Q: The target is an archaeal protein adenylyltransferase, possibly just one domain of it, and the binder is an antibody Fv.

Target sequence: MTTQKEIIRTLRRTLPHLMATYGVKRMGLFGSFAKGTSREDSDVDILVEFKKPVGFEFIELAEYIEELLGRRVDILTSEGIKSIRFKEVASDIERSMIYV

Starting design: VH: QVQLQESGPGLVKPSETLSLTCTVSGGFFFTSRIQWGWIRQPPGKGLEWIGSIYGGGATSYNPSLKSRVTISVDTSKNQFSLKMNSMTAADTAVYYCARIERLRDPNSSPRFVIVFEYWGQGTLVTVSS VL: QSALTQPPSVSGAPGQRVAISCTGSSANIGAGNSVHWYQQLPRTAPKLLIYGNSNRPSGVPDRFSGSQSGTSASLVITGLQPEDEADYFCQSSGSNRYSAVFGTGTKVTVL

Folding the sequences together gives this model.
């Protein structure tokens, strides 16, 4: 069973490549894996801040990380957080964040 | 629950620009799993994909329409829009907006597929003088 | 990008089996691009019926099934019901994975 520690370790090891290839500036884990409430069918929720606006690299990054972790991944950007209308949801994401 | 609603004029004169807006209720996100698109259907005919907008603002357009189509987003209003220039009678159709899902298919190449899972109810646009 | 080819119509009596073909080329379906299917009831928006050639979303009855072989895909409806009278469209990727092409559509008539 994939654990929070394994996810963080893998992302940290891979971060230099993600920065170089996909323009990642900063990355964090949130959601059920960050809170310790994950189940076998839980997605890995990742916030990504990019150095500059991205195109299809956003989708390609998600697919790369999914292959790396063997698990479904959903990536939210800094702009995606700004579009969340309920600020309690956005605040909960920020509070649960584990930076890589 | 996600709901999509198209809005805009039902009648457009030839050579003018169509402008449609899709309003999304139940959350409007740019995530790696969720993208947004436009599809049209001429009366009594089939479906034609117009274009899609992806996270980060990247767009993909039907090559036959690309020269006259622009899709844009306004996240502050939970809306995305279609502009189509130089309308003709052949552009008369029901226009749908849709939420696009990236789904895993371990048995295909590419491994992930893109499907139109949630659709608006559609709006008829007639091009007539 | 050319549409995927479907028969214009098929018909069957209640309880019968009907099949709808979706024909592409060696460059799309024949290269392994998946086919998805949509049902469009009269005066409604299309609804996802089958994705990835054969996967049924939750809520889709098991009398609907999909398959792919060679350059073609097929949707089969067994135990045909009056409410299955609708238009059916296949869809696959277009010139790249970020684009889409729909089939020409098939009207199913229940006799």

How does this design sit on the target?

A: All structures and binding effects here are computed, not measured. Binder residues are marked HC for heavy chain or LC for light chain, and unmarked ones are the target's. Numbering runs sequentially along each chain.

In CDR-H1, HC Thr31 and HC Ser32 hydrogen-bond to a target strand at Asp74 and Ile75, while HC Arg33 forms a salt bridge with Asp43. HC Tyr54 and LC Tyr98 rest against the helical residues Phe56 and Ile59. Further along, Glu63, Glu66 and Glu67 form an acidic patch facing HC Arg102, HC Arg111, HC Phe112 and LC Arg97. This design is the first template, meaning the best so far, on which each candidate is built and judged.

Q: Would a candidate with HC Phe28→Ser and HC Phe112→Tyr be predicted to bind less well than the template?

A: No, it is predicted to bind better, and becomes the template. In CDR-H3, HC Tyr112 keeps the ring's packing against Glu63 and Glu66 and adds hydrogen bonds to Glu66 and Glu67. HC position 28 loses its backbone hydrogen bond to Ser83. A hydroxyl suits those carboxylates, though the swaps' effects cannot be separated.

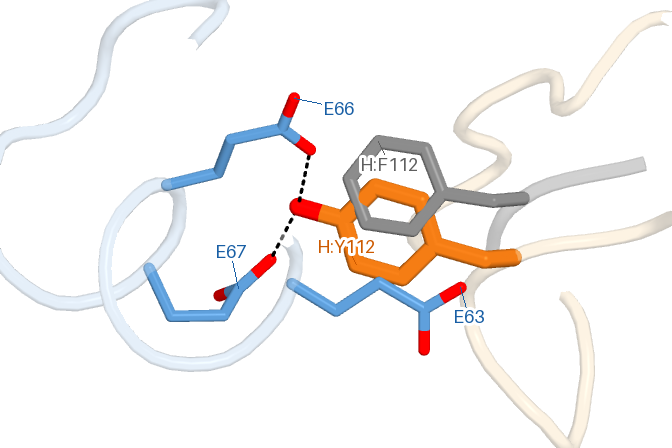
HC Phe112→Tyr, with the old side chain gray, the new one orange, and target Glu63, Glu66 and Glu67 blue. Dashes in these pictures mark polar contacts in a single prediction; some don't hold up in repeat predictions, and the text doesn't count them.

Q: Do HC Ser32→Trp and HC Arg102→Asp improve or worsen predicted binding?

A: They worsen it greatly. Tryptophan adds packing against Ile59 and Ala62 and bonds to the Val73 backbone, but serine's hydrogen bonds to Asp74 and Ile75 disappear. Aspartate gives up arginine's salt bridges to Glu63 and Glu66, and its negative charge probably suits that patch poorly.

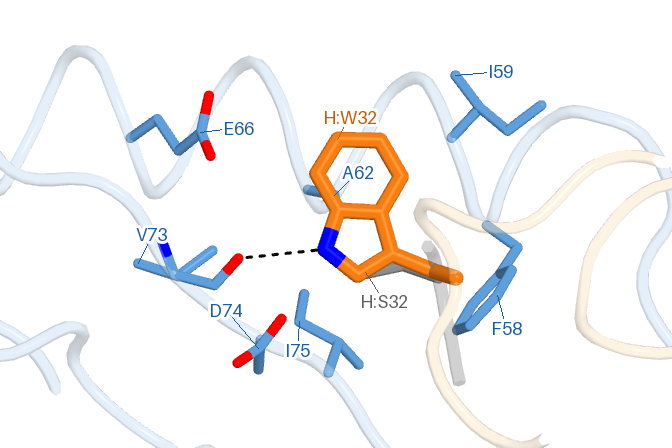
HC Ser32→Trp with target Phe58, Ile59, Ala62, Val73, Asp74 and Ile75.

Q: Tell me whether HC Gly55→Leu affects binding.

A: It seems to: modelled binding weakens. This CDR-H2 glycine grazes Phe58, Ile59 and the target's own Gly55, whereas leucine finds no lasting contact. The backbone bond between HC Ser32 and Ile75 goes, as does HC Tyr112's packing against Glu66, suggesting that added bulk disturbs the wider fit.

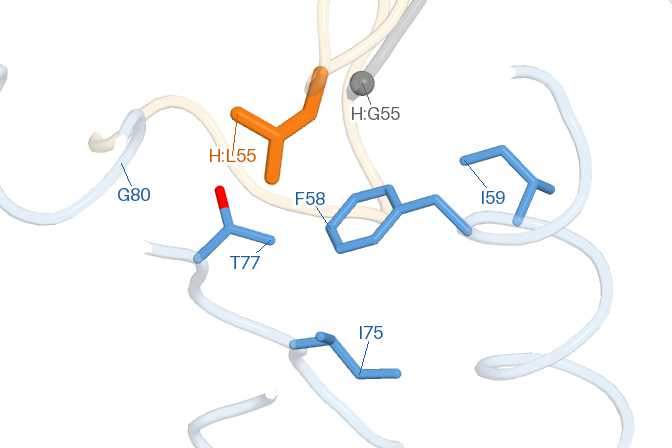
HC Gly55→Leu with target Phe58, Ile59, Ile75, Thr77 and Gly80.

Q: After HC Arg33→Thr and HC Tyr54→Arg, is the binder expected to attach better?

A: No, far less well. In the template, HC Arg33 forms a salt bridge with Asp74 and HC Tyr54 leans on Phe56. The candidate cannot be placed reliably, so its contacts are unknown, but removing both a charge partner and an aromatic contact is a plausible cause.

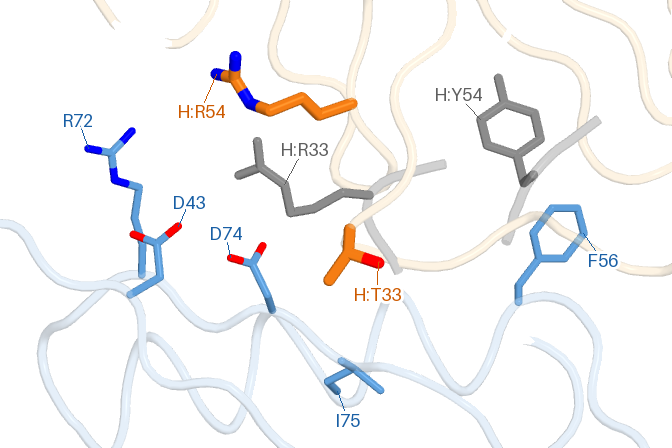
HC Arg33→Thr and HC Tyr54→Arg with target Asp43, Phe56, Arg72 and Asp74.

Q: Does a candidate with HC Arg33→Met and HC Gly56→Ile lose affinity?

A: Yes, predicted affinity is lost. Methionine exchanges the Asp74 salt bridge for packing around Phe58, Ile59, Ala62 and Ile75, and isoleucine presses on Phe58, which glycine only brushed. The binder shifts, HC Thr31 loses its hydrogen bond to Asp74, and HC Arg102 approaches the similarly charged Arg72. The added hydrophobic contact apparently cannot compensate.

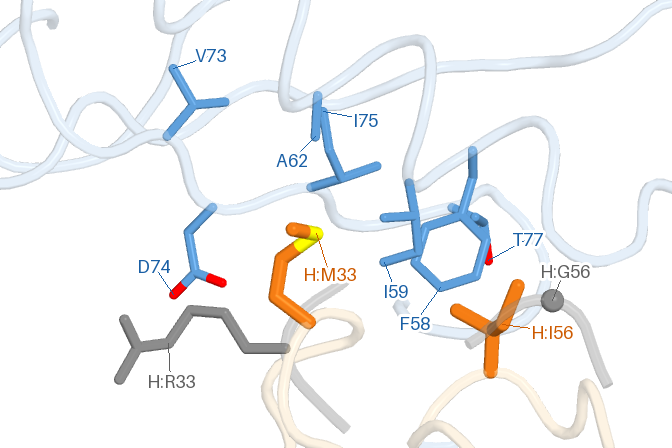
HC Arg33→Met and HC Gly56→Ile with target Phe58, Ile59, Ala62, Asp74 and Ile75.

Q: Would the HC Ser60→Gly candidate bind less well than the template?

A: Yes, it is predicted to bind far less well, with no dependable placement on the target. This CDR-H2 serine only skims Phe56, so the contacts do not explain so large a drop. Glycine might make the local backbone too flexible.

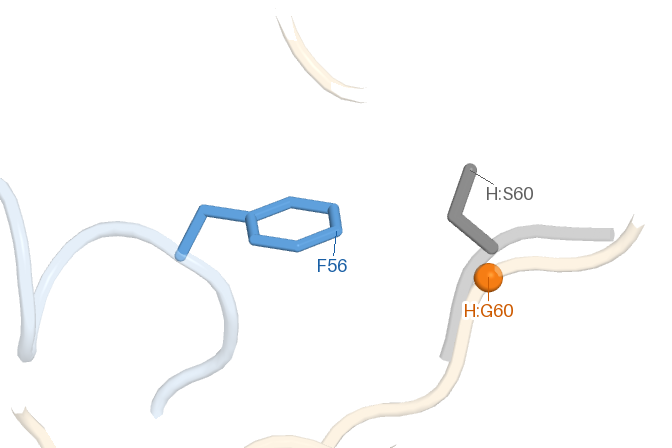
HC Ser60→Gly laid onto the template's pose, with target Phe56.

Q: Can you tell me whether HC Tyr54→Leu with HC Gly55→Trp improves or worsens binding?

A: The pair worsens computed binding. Leucine keeps tyrosine's Phe56 contact and adds Phe58 and Ile59, while tryptophan reaches Leu76, Gly80 and Ile84. However, HC Ser32 loses its backbone pairing with Ile75, and HC Tyr112 its hydrogen bond to Glu67. Those bonds may matter more than the extra packing.

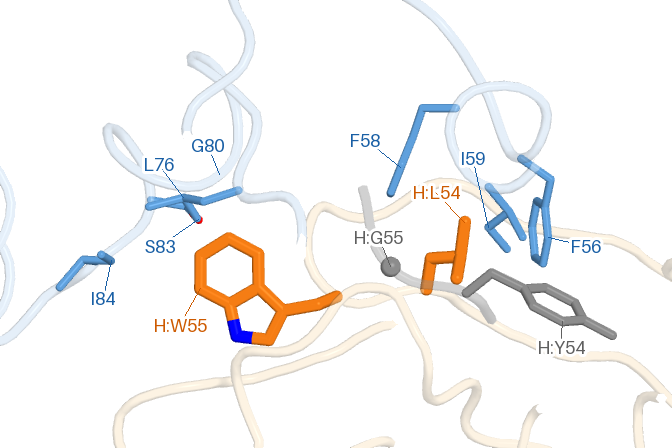
HC Tyr54→Leu and HC Gly55→Trp, with the template laid onto the new pose, beside target Phe56, Phe58, Ile59, Leu76 and Ile84.

Q: Does HC Arg33→Gln on its own affect binding?

A: It appears to: predicted binding weakens. Glutamine bonds to the Val73 backbone but cannot replace the Asp74 salt bridge. The HC Ser32 backbone pairing with Ile75 also goes, along with some of HC Tyr112's hold on Glu66 and Glu67. Arginine seems worth keeping here despite the nearby positive charge of Arg72.

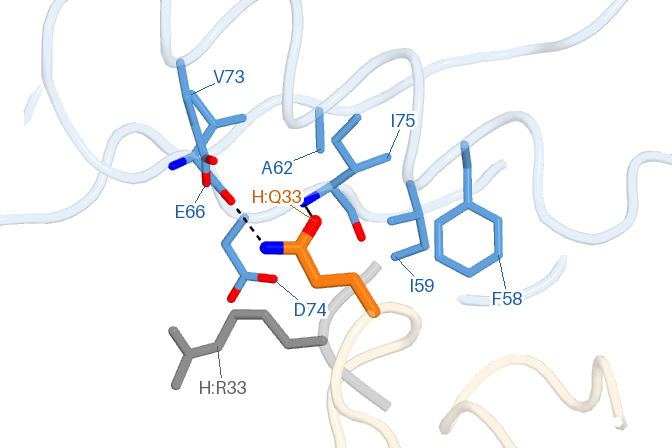
HC Arg33→Gln with target Phe58, Val73, Asp74 and Ile75.

Q: With HC Ser32→Leu and HC Arg33→Pro, does the binder attach better than before?

A: No, it is expected to attach less well. Leucine lies against Asp74 and proline against Phe58, but the old residues' hydrogen bonds and salt bridge to the strand vanish, as does HC Thr31's bond to Asp74. A new salt bridge from HC Glu101 to Arg72, and HC Thr31's packing against target Phe30, apparently fall short of replacing them.

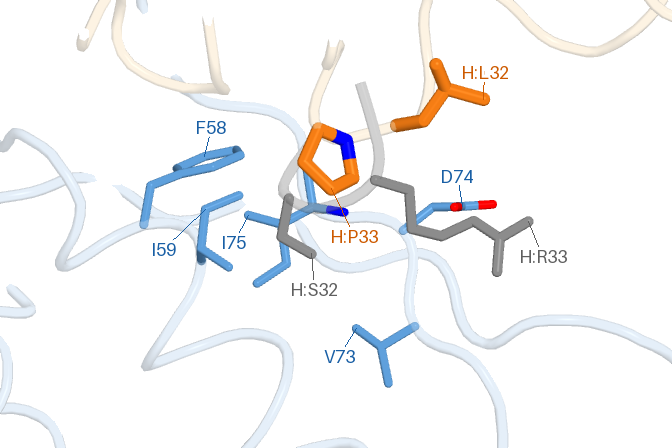
HC Ser32→Leu and HC Arg33→Pro, with the template laid onto the new pose, beside target Phe58, Asp74 and Ile75.

Q: Do HC Gly55→Met and HC Tyr112→Trp cost affinity?

A: Yes, predicted affinity falls sharply. Methionine finds no stable partner where glycine lightly met the target, and HC Ser32 again loses its backbone pairing with Ile75. Tryptophan keeps the Glu66 hydrogen bond and reaches Arg72 but lets go of Glu67. Either swap could contribute.

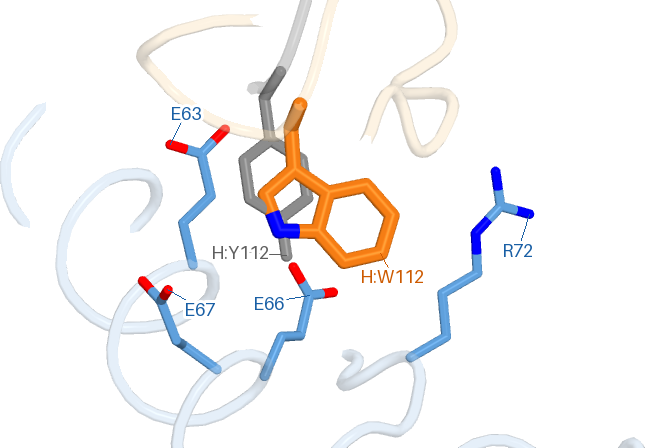
HC Tyr112→Trp with target Glu63, Glu66, Glu67 and Arg72.

Q: Would a candidate with HC Phe30→Asn and LC Tyr98→Ile bind less well?

A: Yes, far less well in the prediction, which yields no trustworthy pose. In the template, LC Tyr98 of CDR-L3 covers Phe56 and Ile59 and hydrogen-bonds to Glu60, a bond isoleucine's side chain cannot make. HC Phe30 only brushes the stretch from Ile75 to Ser83, though it might help shape CDR-H1.

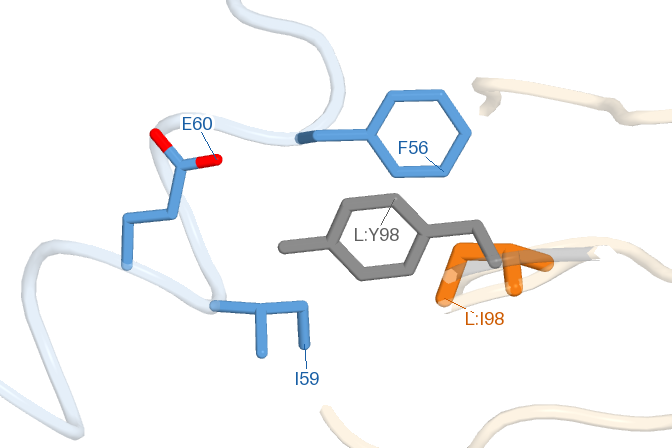
LC Tyr98→Ile laid onto the template's pose, with target Phe56, Ile59 and Glu60.

Q: Is binding improved or worsened by HC Ser60→Arg with LC Arg97→Ser?

A: Modelled binding is much worse, and the binder's position is too uncertain to read new contacts. The pair removes the arginine that forms a salt bridge with Glu63 and puts a long, charged side chain where a small one sat by Phe56. Both are plausible liabilities.

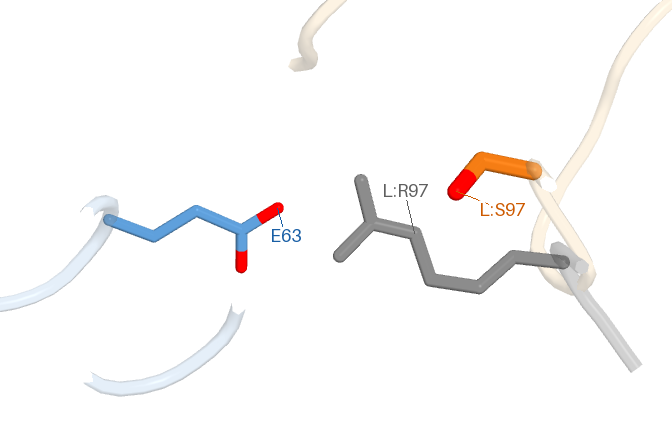
LC Arg97→Ser with target Glu63.

Q: Tell me whether HC Arg33→Tyr and LC Tyr98→Gln affect binding.

A: They seem to: predicted binding weakens greatly, and no reliable arrangement emerges. Tyrosine lacks the charge that paired with Asp74, and glutamine lacks the ring that covered Phe56 and Ile59, so two parts of the interface may suffer at once.

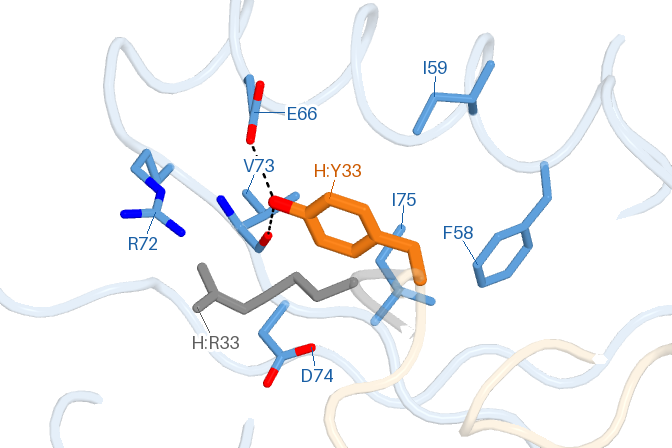
HC Arg33→Tyr with target Phe58, Arg72, Val73, Asp74 and Ile75.

Q: After HC Ser28→Phe and HC Trp36→Leu, does the binder attach better?

A: Yes, it is predicted to attach better, and both swaps enter the template. HC position 28 regains its original phenylalanine and loses serine's faint touch on Ser83. Neither it nor HC position 36, before or after its swap, holds the target firmly. The contacts do not explain the gain, which might arise within the antibody.

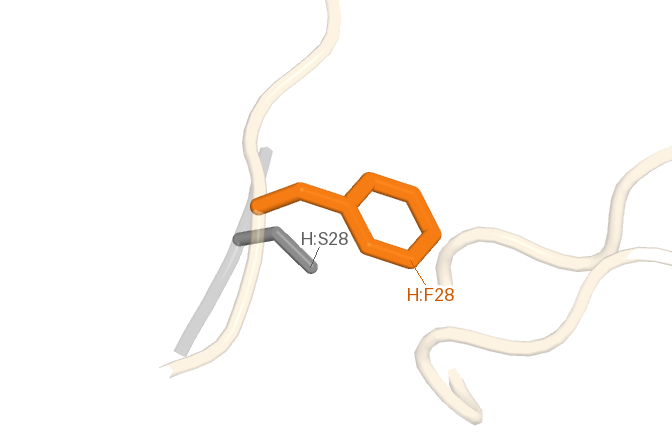
HC Ser28→Phe, with no target residue close enough to be drawn.

Q: Does the candidate with HC Phe30→Tyr and HC Pro110→Tyr lose affinity?

A: No, computed affinity is about the same, and the template stays. HC position 30 goes from packing against Gly80 to lightly touching it and its neighbours, while HC position 110 just grazes Glu63 either way. Neither tyrosine finds a firm partner, which fits the neutral result.

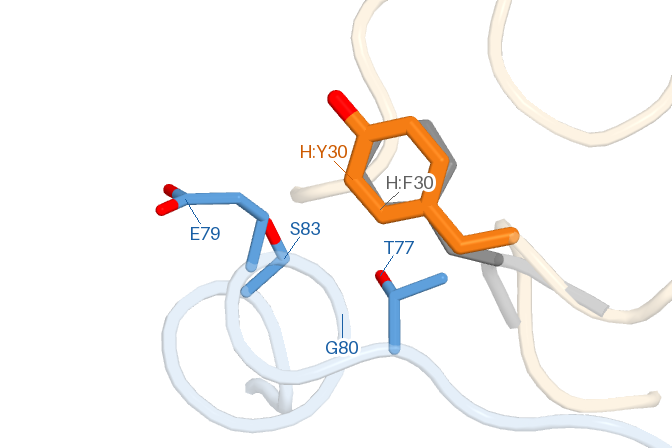
HC Phe30→Tyr with target Thr77, Glu79, Gly80 and Ser83.

Q: Would HC Gly55→Ser with HC Tyr112→Phe bind less well than the template?

A: Yes, it is predicted to bind less well. Serine gains packing against Phe58. Phenylalanine still lies against Glu63, Glu66 and Glu67 but, lacking the hydroxyl, loses the hydrogen bonds. That is a likely cost, though replacing the glycine may also matter.

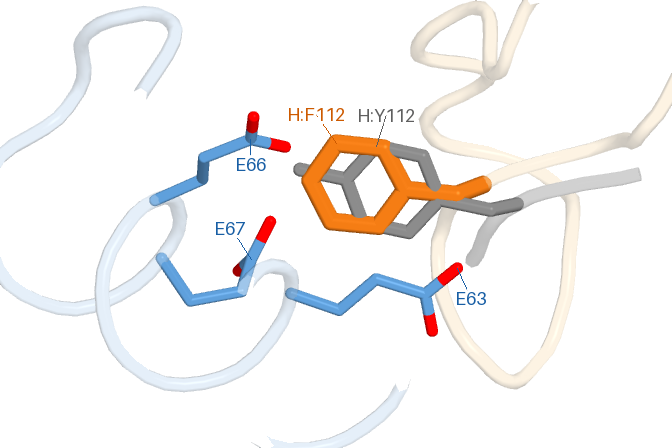
HC Tyr112→Phe with target Glu63, Glu66 and Glu67.

Q: Does HC Tyr112→Arg improve or worsen binding?

A: It improves predicted binding and is carried into the template. Arginine keeps the packing against Glu63 and turns the hydrogen bonds with Glu66 and Glu67 into salt bridges. HC Arg102 gives up its bridge to Glu66 and meets Ile59, LC Arg97 gains a bridge to Glu60, and HC Ser76 gains a backbone hydrogen bond with Arg85. This lone swap earns the credit, probably because a positive charge complements the acidic helix better than a neutral ring.

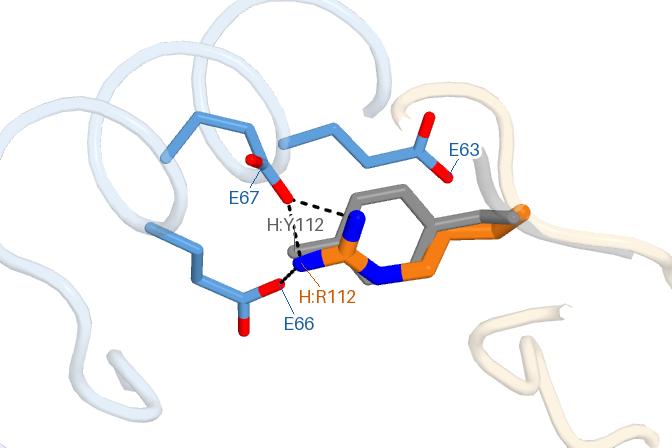
HC Tyr112→Arg with target Glu63, Glu66 and Glu67.

Q: Do HC Gly55→Ile and LC Tyr98→Trp affect binding?

A: They seem to: modelled binding is far weaker. Isoleucine presses on Phe58, which glycine only skimmed, and tryptophan keeps contact with Phe56 and Ile59 but loses the Glu60 hydrogen bond. The binder shifts, taking HC Phe29 off Ile84 and Val89 and breaking HC Thr31's bond to Asp74. The larger side chains may not fit the template's pose.

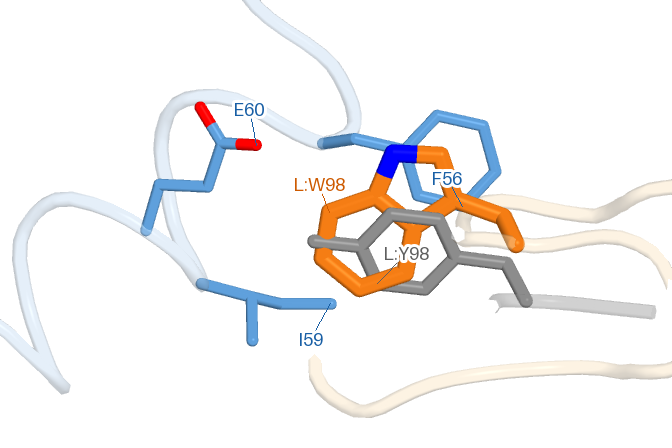
LC Tyr98→Trp with target Phe56, Ile59 and Glu60.

Q: Which design is best overall?

A: The one that differs from the start by HC Trp36→Leu and HC Phe112→Arg, with HC Phe28 restored. It is predicted to bind far better than the starting design, and its interface is modelled with confidence.

Final design: VH: QVQLQESGPGLVKPSETLSLTCTVSGGFFFTSRIQLGWIRQPPGKGLEWIGSIYGGGATSYNPSLKSRVTISVDTSKNQFSLKMNSMTAADTAVYYCARIERLRDPNSSPRRVIVFEYWGQGTLVTVSS VL: QSALTQPPSVSGAPGQRVAISCTGSSANIGAGNSVHWYQQLPRTAPKLLIYGNSNRPSGVPDRFSGSQSGTSASLVITGLQPEDEADYFCQSSGSNRYSAVFGTGTKVTVL

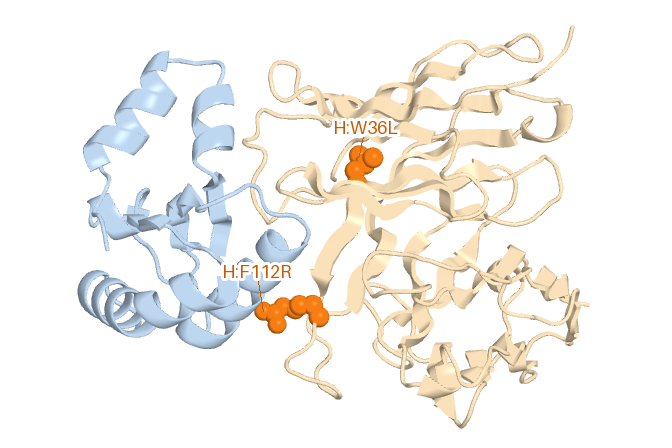
The whole final complex, with the target pale blue, the binder pale orange, and the side chains from HC Trp36→Leu and HC Phe112→Arg as orange spheres.

Q: What does this target want from a binder?

A: The predictions favor positive charge facing Glu60, Glu63, Glu66 and Glu67, supplied in the final design by HC Arg102, HC Arg104, HC Arg112 and LC Arg97. At the Asp74 and Ile75 strand, they favor small hydrogen-bonding residues, HC Thr31 and HC Ser32, with HC Arg33 pairing with Asp74 or Asp43. Over Phe56 and Ile59 they favor the rings of HC Tyr54 and LC Tyr98, the latter also bonding to Glu60, although the evidence for these rings comes from paired swaps. HC Phe29 adds hydrophobic contact with Ile84 and Val89, and HC Leu36 with HC Phe28 is favored for reasons the contacts leave open.

The predictions also favor keeping HC Gly55 and HC Ser60, little as they touch the target. They argue against bulk at HC position 55, against removing or reversing positive charges by the acidic helix, and against gaining hydrophobic contact at the expense of the strand's hydrogen bonds.